Q: What surface of the target does the binder cover?

A: The target is a RelE/ParE family toxin from a Bacteroidota type II toxin-antitoxin system. The binder, a helical miniprotein of 92 residues, covers a strand near its N-terminus and the neighbouring helices, where hydrophobic side chains lie among charged ones. All structures and binding outcomes here are computed, not measured.

Q: This is the target sequence: MADYAFLFVPIAANEYEEAFRWYEEKSVIAADGFIVAVQEAVNAVCTHPERYRNTYKNLRELTLKKYPFNLIYYIDELNKLIIIVSIYHHKRNPRRKYTKKR

And this is the starting binder: NIEDEYDERLKKILFMISTKRFPNLNDAMNFMADIFRIRILVYKMKKEGDEEKKEELKKTLKEKLEKTKDKLKEKGLDDLVKEVEDLIKLVQ

Predicted complex (target, then binder):
Amino acid sequence: MADYAFLFVPIAANEYEEAFRWYEEKSVIAADGFIVAVQEAVNAVCTHPERYRNTYKNLRELTLKKYPFNLIYYIDELNKLIIIVSIYHHKRNPRRKYTKKR
Amino acid sequence: NIEDEYDERLKKILFMISTKRFPNLNDAMNFMADIFRIRILVYKMKKEGDEEKKEELKKTLKEKLEKTKDKLKEKGLDDLVKEVEDLIKLVQ
């Protein structure tokens, strides 16, 4: 069982919803698959928080199955939380995936 | 605009779901997806100029909100149930 819970920072939740809407406009099947891919990635990081590579400071990331997005997160060990900071498309400007919330 | 108020309440509900600790991680993810779909419906209502079609969308919105409320109630998520109930009353 995963001991970690998760949360999405507002920017990450917005990125997730925007991507979902984009797929929904194209295909209900693609949008449903995207939800499953994100769900599987979140479950994976909540189960194995330290399995995925540090790519910048305390940030870790993994690629979604079948979709060209990365989930970017950090671990709050004190609260046993996975903090999801971005769902980032491979072709977007990499600098934006590390943008801090203001 | 009443659809903007629906959307503001749905944003609050989404924030509560995305920051709440769920015993079952899939429940949290499924509720988020439910809210995404409901927000698409509200957006369609806002764009719809035909009053008869708008009323059909409103009926669908209420049905989806009732279903989401029932799922939240089954999981004992009383804070979220209250927020969805308040939105259902507003959609009346």

What happens in the first trial, with S18G and K20L in the binder?

A: The design ranks far worse than the start. Ser18, in binder helix 1, makes a backbone-to-backbone hydrogen bond with target Phe8, which Gly18 loses. In the following loop, Lys20 grazes target Phe6, while Leu20 has no lasting contact. Glycine's flexibility may loosen the backbone pairing, though neither edit is tested alone.

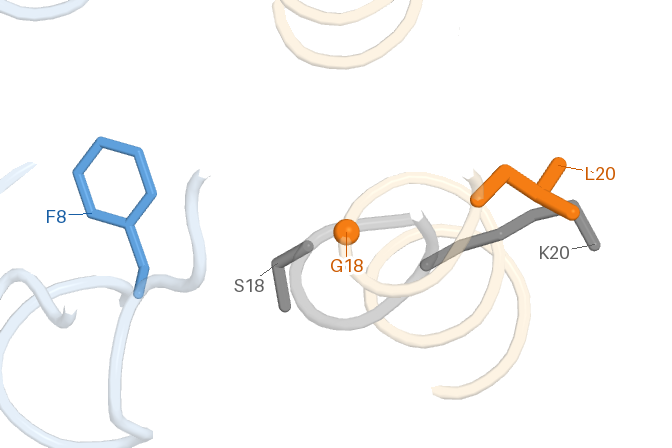
S18G and K20L near target Phe8, with old side chains gray, new ones orange and target residues blue. Throughout, dashed lines are the polar contacts of just the one model drawn; the text follows the consensus of the predictions, so the two can differ.

Q: What about R21M, L25I, N26H and F36A together?

A: The predicted effect is strongly negative. Originally, binder Arg21 hydrogen-bonds to the backbone of target Asn79 and Lys80. In helix 2, Leu25 rests on target Phe6 and Cys46, Asn26 hydrogen-bonds to target Asn43, and Phe36 covers target Tyr16, Glu17 and Phe20. The edited binder cannot be placed reliably, so its contacts are unknown.

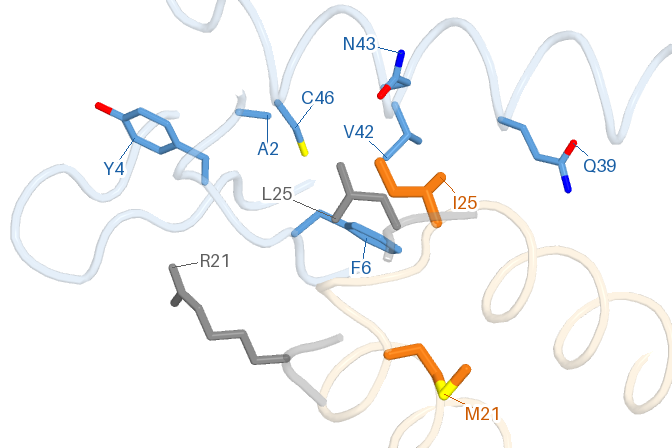
L25I and R21M with target Tyr4, Phe6, Val42 and Cys46.

Q: How does K64L fare?

A: It ranks worse than the start. Neither lysine nor leucine at this helix 3 position keeps in touch with the target, so the contacts don't explain the drop.

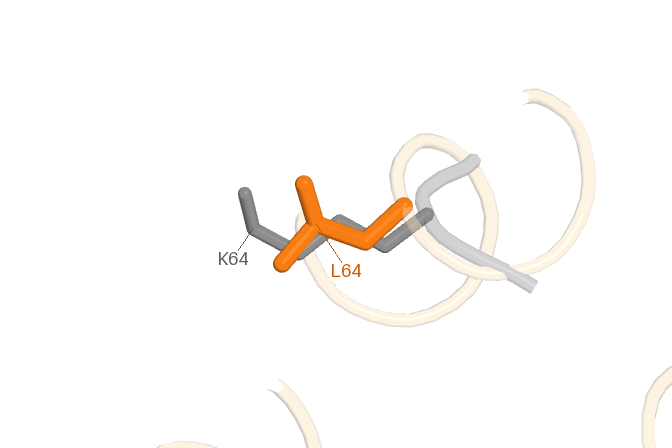
K64L, with no target residue near enough to draw.

Q: And I40V?

A: This edit is expected to enhance affinity, giving the best design so far. Ile40 in helix 2 lies against target Phe20, Arg21 and Glu24; the smaller valine keeps only Glu24. Meanwhile, binder Phe36 reaches target Ile35, and binder Lys44 gains a salt bridge to target Glu24. The helix may settle differently around the shorter side chain.

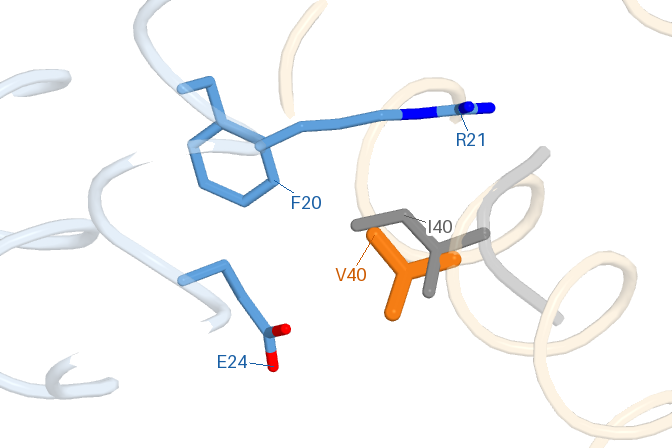
I40V beside target Phe20, Arg21 and Glu24.

Q: With Val40 carried forward, what do R21N and L25G do?

A: They rank far worse. Binder Asn21 only brushes target Ala5 and Leu81, losing arginine's hydrogen bonds, and Gly25 gives up leucine's packing against target Phe6 and Cys46. Binder Val40 and Lys44 also lose target Glu24. Both replacements are probably too short for these sites.

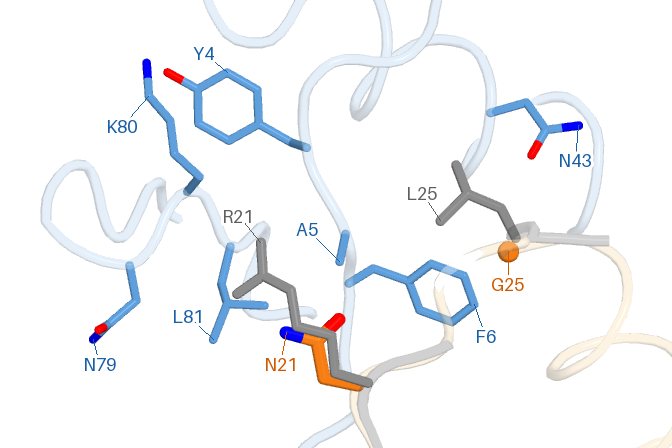
R21N and L25G with target Ala5, Phe6, Asn79, Lys80 and Leu81.

Q: What comes of L25K with M29L?

A: The predicted effect is positive, and both join Val40 in the best design so far. Lys25 preserves the packing on target Phe6 and Cys46 and adds a salt bridge to target Asp3, as suits a hydrocarbon stem with a charged tip. Binder Leu29 retains target Phe6, Gln39 and Val42 but lacks methionine's reach to Phe8, Tyr16 and Val38. The salt bridge may help, but the edits share the credit.

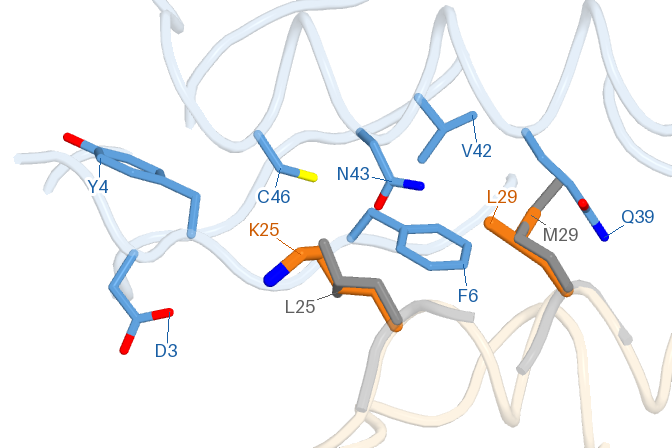
M29L and L25K with target Asp3, Phe6, Gln39, Val42 and Cys46.

Q: How about F15L, N26Q, L29I and V40I?

A: The ranking is about the same, so none is kept. Binder Leu15 loses phenylalanine's packing on target Pro10, and Gln26 loses the hydrogen bond to target Asn43. Binder Ile29 adds contact with that asparagine, while Ile40 trades target Glu24 for Phe20, Val28, Ala31 and Asp32. Binder Asp7 also gains a salt bridge to target Arg21. Gains and losses may cancel.

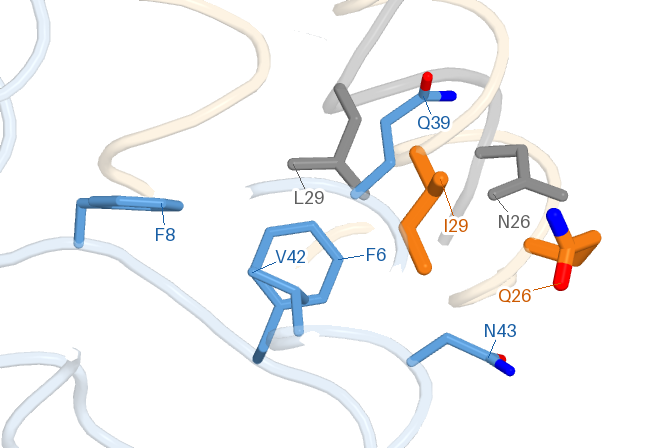
L29I and N26Q near target Phe6, Gln39, Val42 and Asn43.

Q: What do F22Y and K44Y bring?

A: They are expected to reduce affinity sharply. Binder Phe22, in the loop, skims target Ala5, and Lys44 pairs with target Glu24; neither tyrosine holds a contact. Binder Val40 also loses that glutamate, and Phe36 loses target Ile35. Removing the charge pair plausibly contributes.

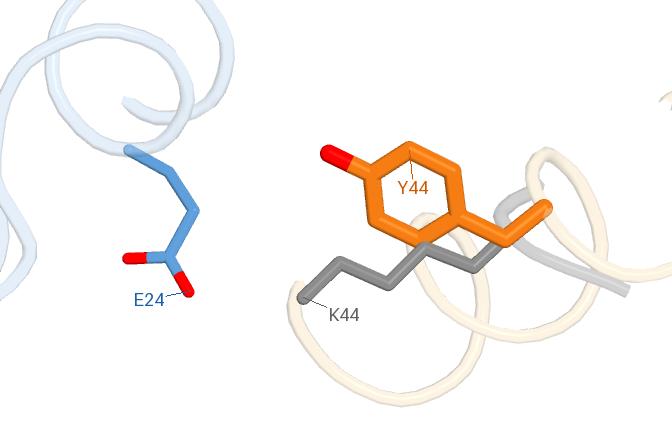
K44Y beside target Glu24.

Q: What is the effect of L14A?

A: It ranks worse than the best design so far. Leu14 in helix 1 only grazes target Glu17, and alanine loses even that. Binder Phe15 also leaves target Pro10, and Phe36 leaves target Ile35, suggesting that leucine helps position other side chains.

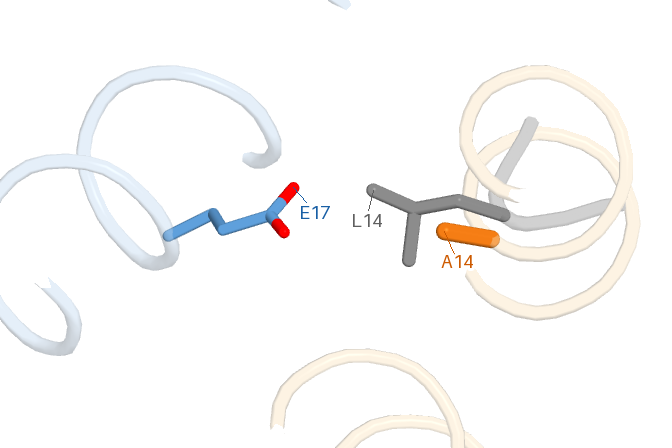
L14A near target Glu17.

Q: And L14E, at the same position?

A: Here the predicted effect is strongly negative. The glutamate finds no stable partner, and the binder sits differently on the target. Repulsion from target Glu17 could compound the loss of leucine's hydrophobic bulk.

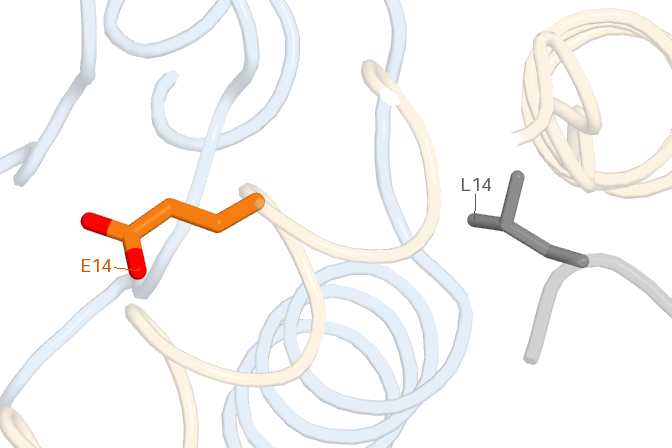
L14E, with the old binder laid onto the new pose and no target residue near enough to draw.

Q: How does A33P do?

A: It ranks worse. Proline touches target Ile35 as alanine does, but binder Asn26 and Asn30 lose their hydrogen bonds to target Asn43 and Gln39. Despite new contacts from binder Leu29 and Met32, proline may distort helix 2, since it lacks a backbone amide hydrogen.

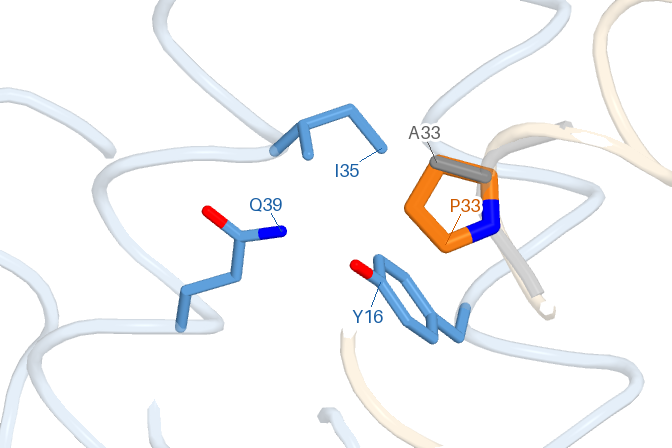
A33P with target Tyr16, Ile35 and Gln39.

Q: What happens with S18A, F36I, R39L and E52K?

A: The design ranks better, and all four edits enter the best design so far. Ala18 keeps the backbone bond to target Phe8. Ile36 still covers target Tyr16, Glu17 and Phe20, though not Ile35. Leu39 stays against target Glu17, giving up arginine's salt bridge but removing a positive charge near target Arg21. Position 52, in helix 3, remains out of contact.

Binder Leu14 and Phe15 gain packing on target Ala13, and Phe15 on target Asn14, while binder Asn26 and Asn30 lose their hydrogen bonds. Less repulsion and a better-seated helix 1 are plausible reasons, but no edit is isolated.

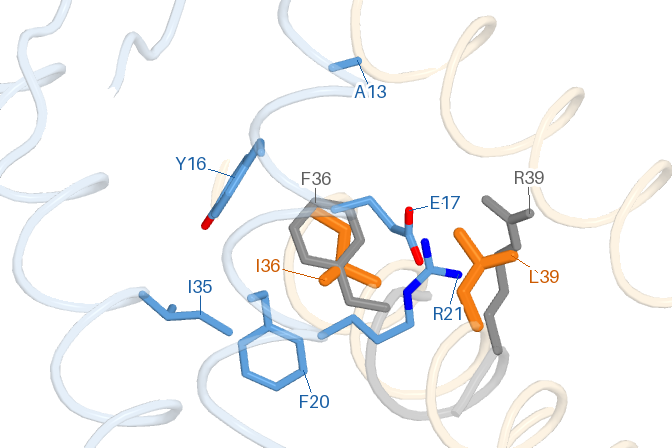
F36I and R39L with target Tyr16, Glu17, Phe20 and Arg21.

Q: From that design, what does K25A do?

A: A large reduction in affinity is predicted. Alanine still touches target Phe6 but loses lysine's salt bridge to target Asp3 and its packing on Asn43 and Cys46. Length and charge probably both matter here.

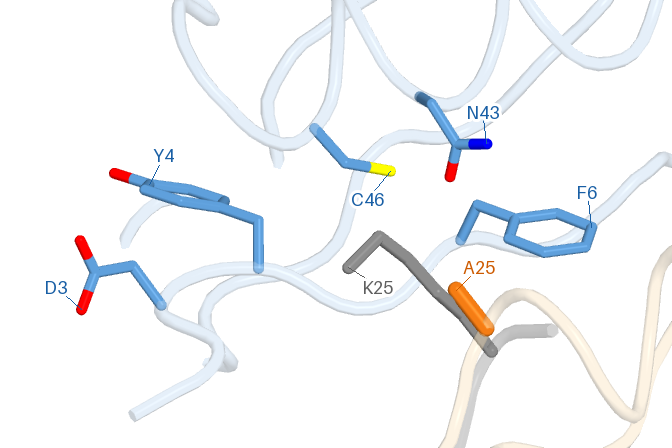
K25A with target Asp3, Phe6, Asn43 and Cys46.

Q: What about F15I with L72M?

A: The predicted effect is neutral, and neither is kept. Binder Ile15 holds target Pro10 but loses phenylalanine's contacts with Ala13 and Asn14, which therefore seem dispensable. Position 72, in helix 3, has no regular target contact before or after.

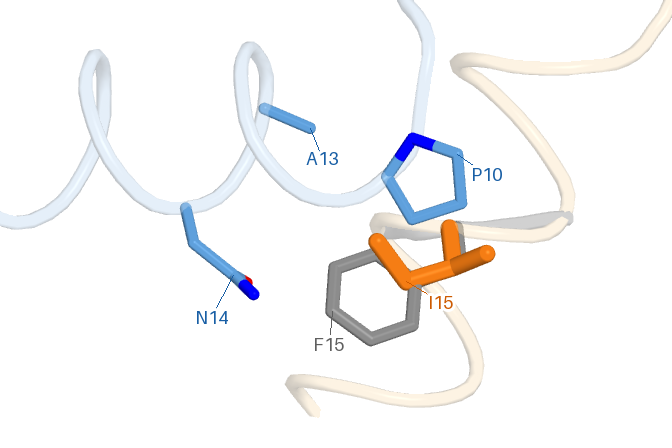
F15I beside target Pro10, Ala13 and Asn14.

Q: And V40H?

A: It ranks about level, so valine stays. In the best design so far, Val40 touches target Phe20, Arg21 and Glu24. Histidine keeps Phe20 and Glu24, while binder Lys44 loses its salt bridge. The site appears fairly tolerant, and that bridge may not be essential.

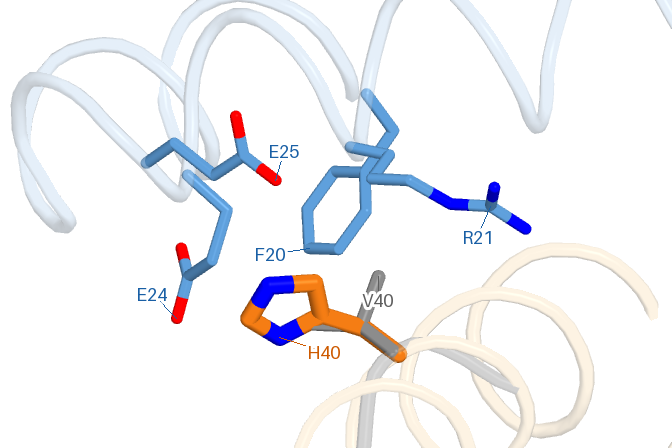
V40H with target Phe20, Arg21, Glu24 and Glu25.

Q: How does L14P fare?

A: It ranks far worse. Proline touches target Ala13 as leucine does, but the binder shifts: Phe15 leaves target Ala13 and Asn14, and Ala18 loses its backbone bond to target Phe8. Proline probably disturbs helix 1.

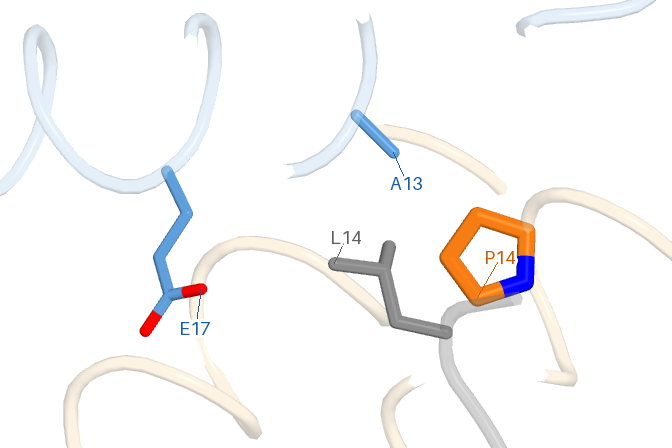
L14P near target Ala13 and Glu17.

Q: Which design is best overall?

A: The one carrying S18A, L25K, M29L, F36I, R39L, I40V and E52K. It ranks far better than the start, and its interface is predicted with confidence.

Its sequence is: NIEDEYDERLKKILFMIATKRFPNKNDALNFMADIIRILVLVYKMKKEGDEKKKEELKKTLKEKLEKTKDKLKEKGLDDLVKEVEDLIKLVQ

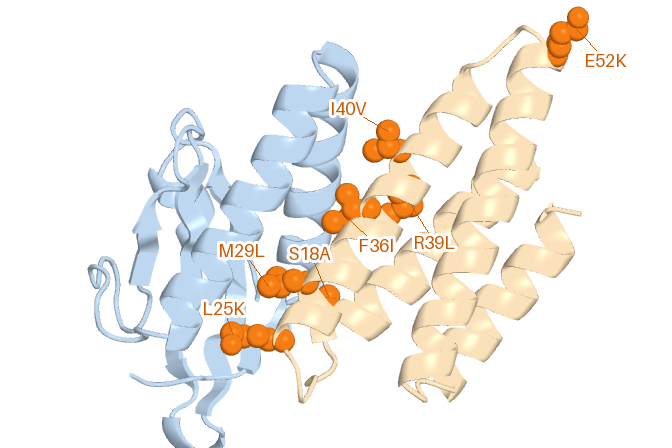
The whole final complex, with the target pale blue, the binder pale orange and side chains that differ from the start as orange spheres.

Q: What does this target want from a binder?

A: The predictions favor an intact helix 1, with leucine at 14, a hydrophobic residue at 15 against target Pro10, and alanine or serine at 18 pairing with the backbone of target Phe8. In the loop, Arg21 reaches the backbone of target Asn79 and Lys80, though it is never edited alone.

On helix 2, they favor a long, positive side chain at 25 that lies across target Phe6 and Cys46 and reaches Asp3. Hydrophobic residues at 29, 32, 33 and 36 cover target Phe6, Phe8, Tyr16, Phe20 and Ile35, followed by leucine at 39 and valine at the more tolerant 40. Binder Arg37 and Lys44 complement target Asp32 and Glu24.

They disfavor proline at 14 or 33, alanine or glutamate at 14, a very short side chain at 25 and leucine at 64. Glycine at 18 and tyrosine at 44 also look best avoided, although each appears only alongside another edit.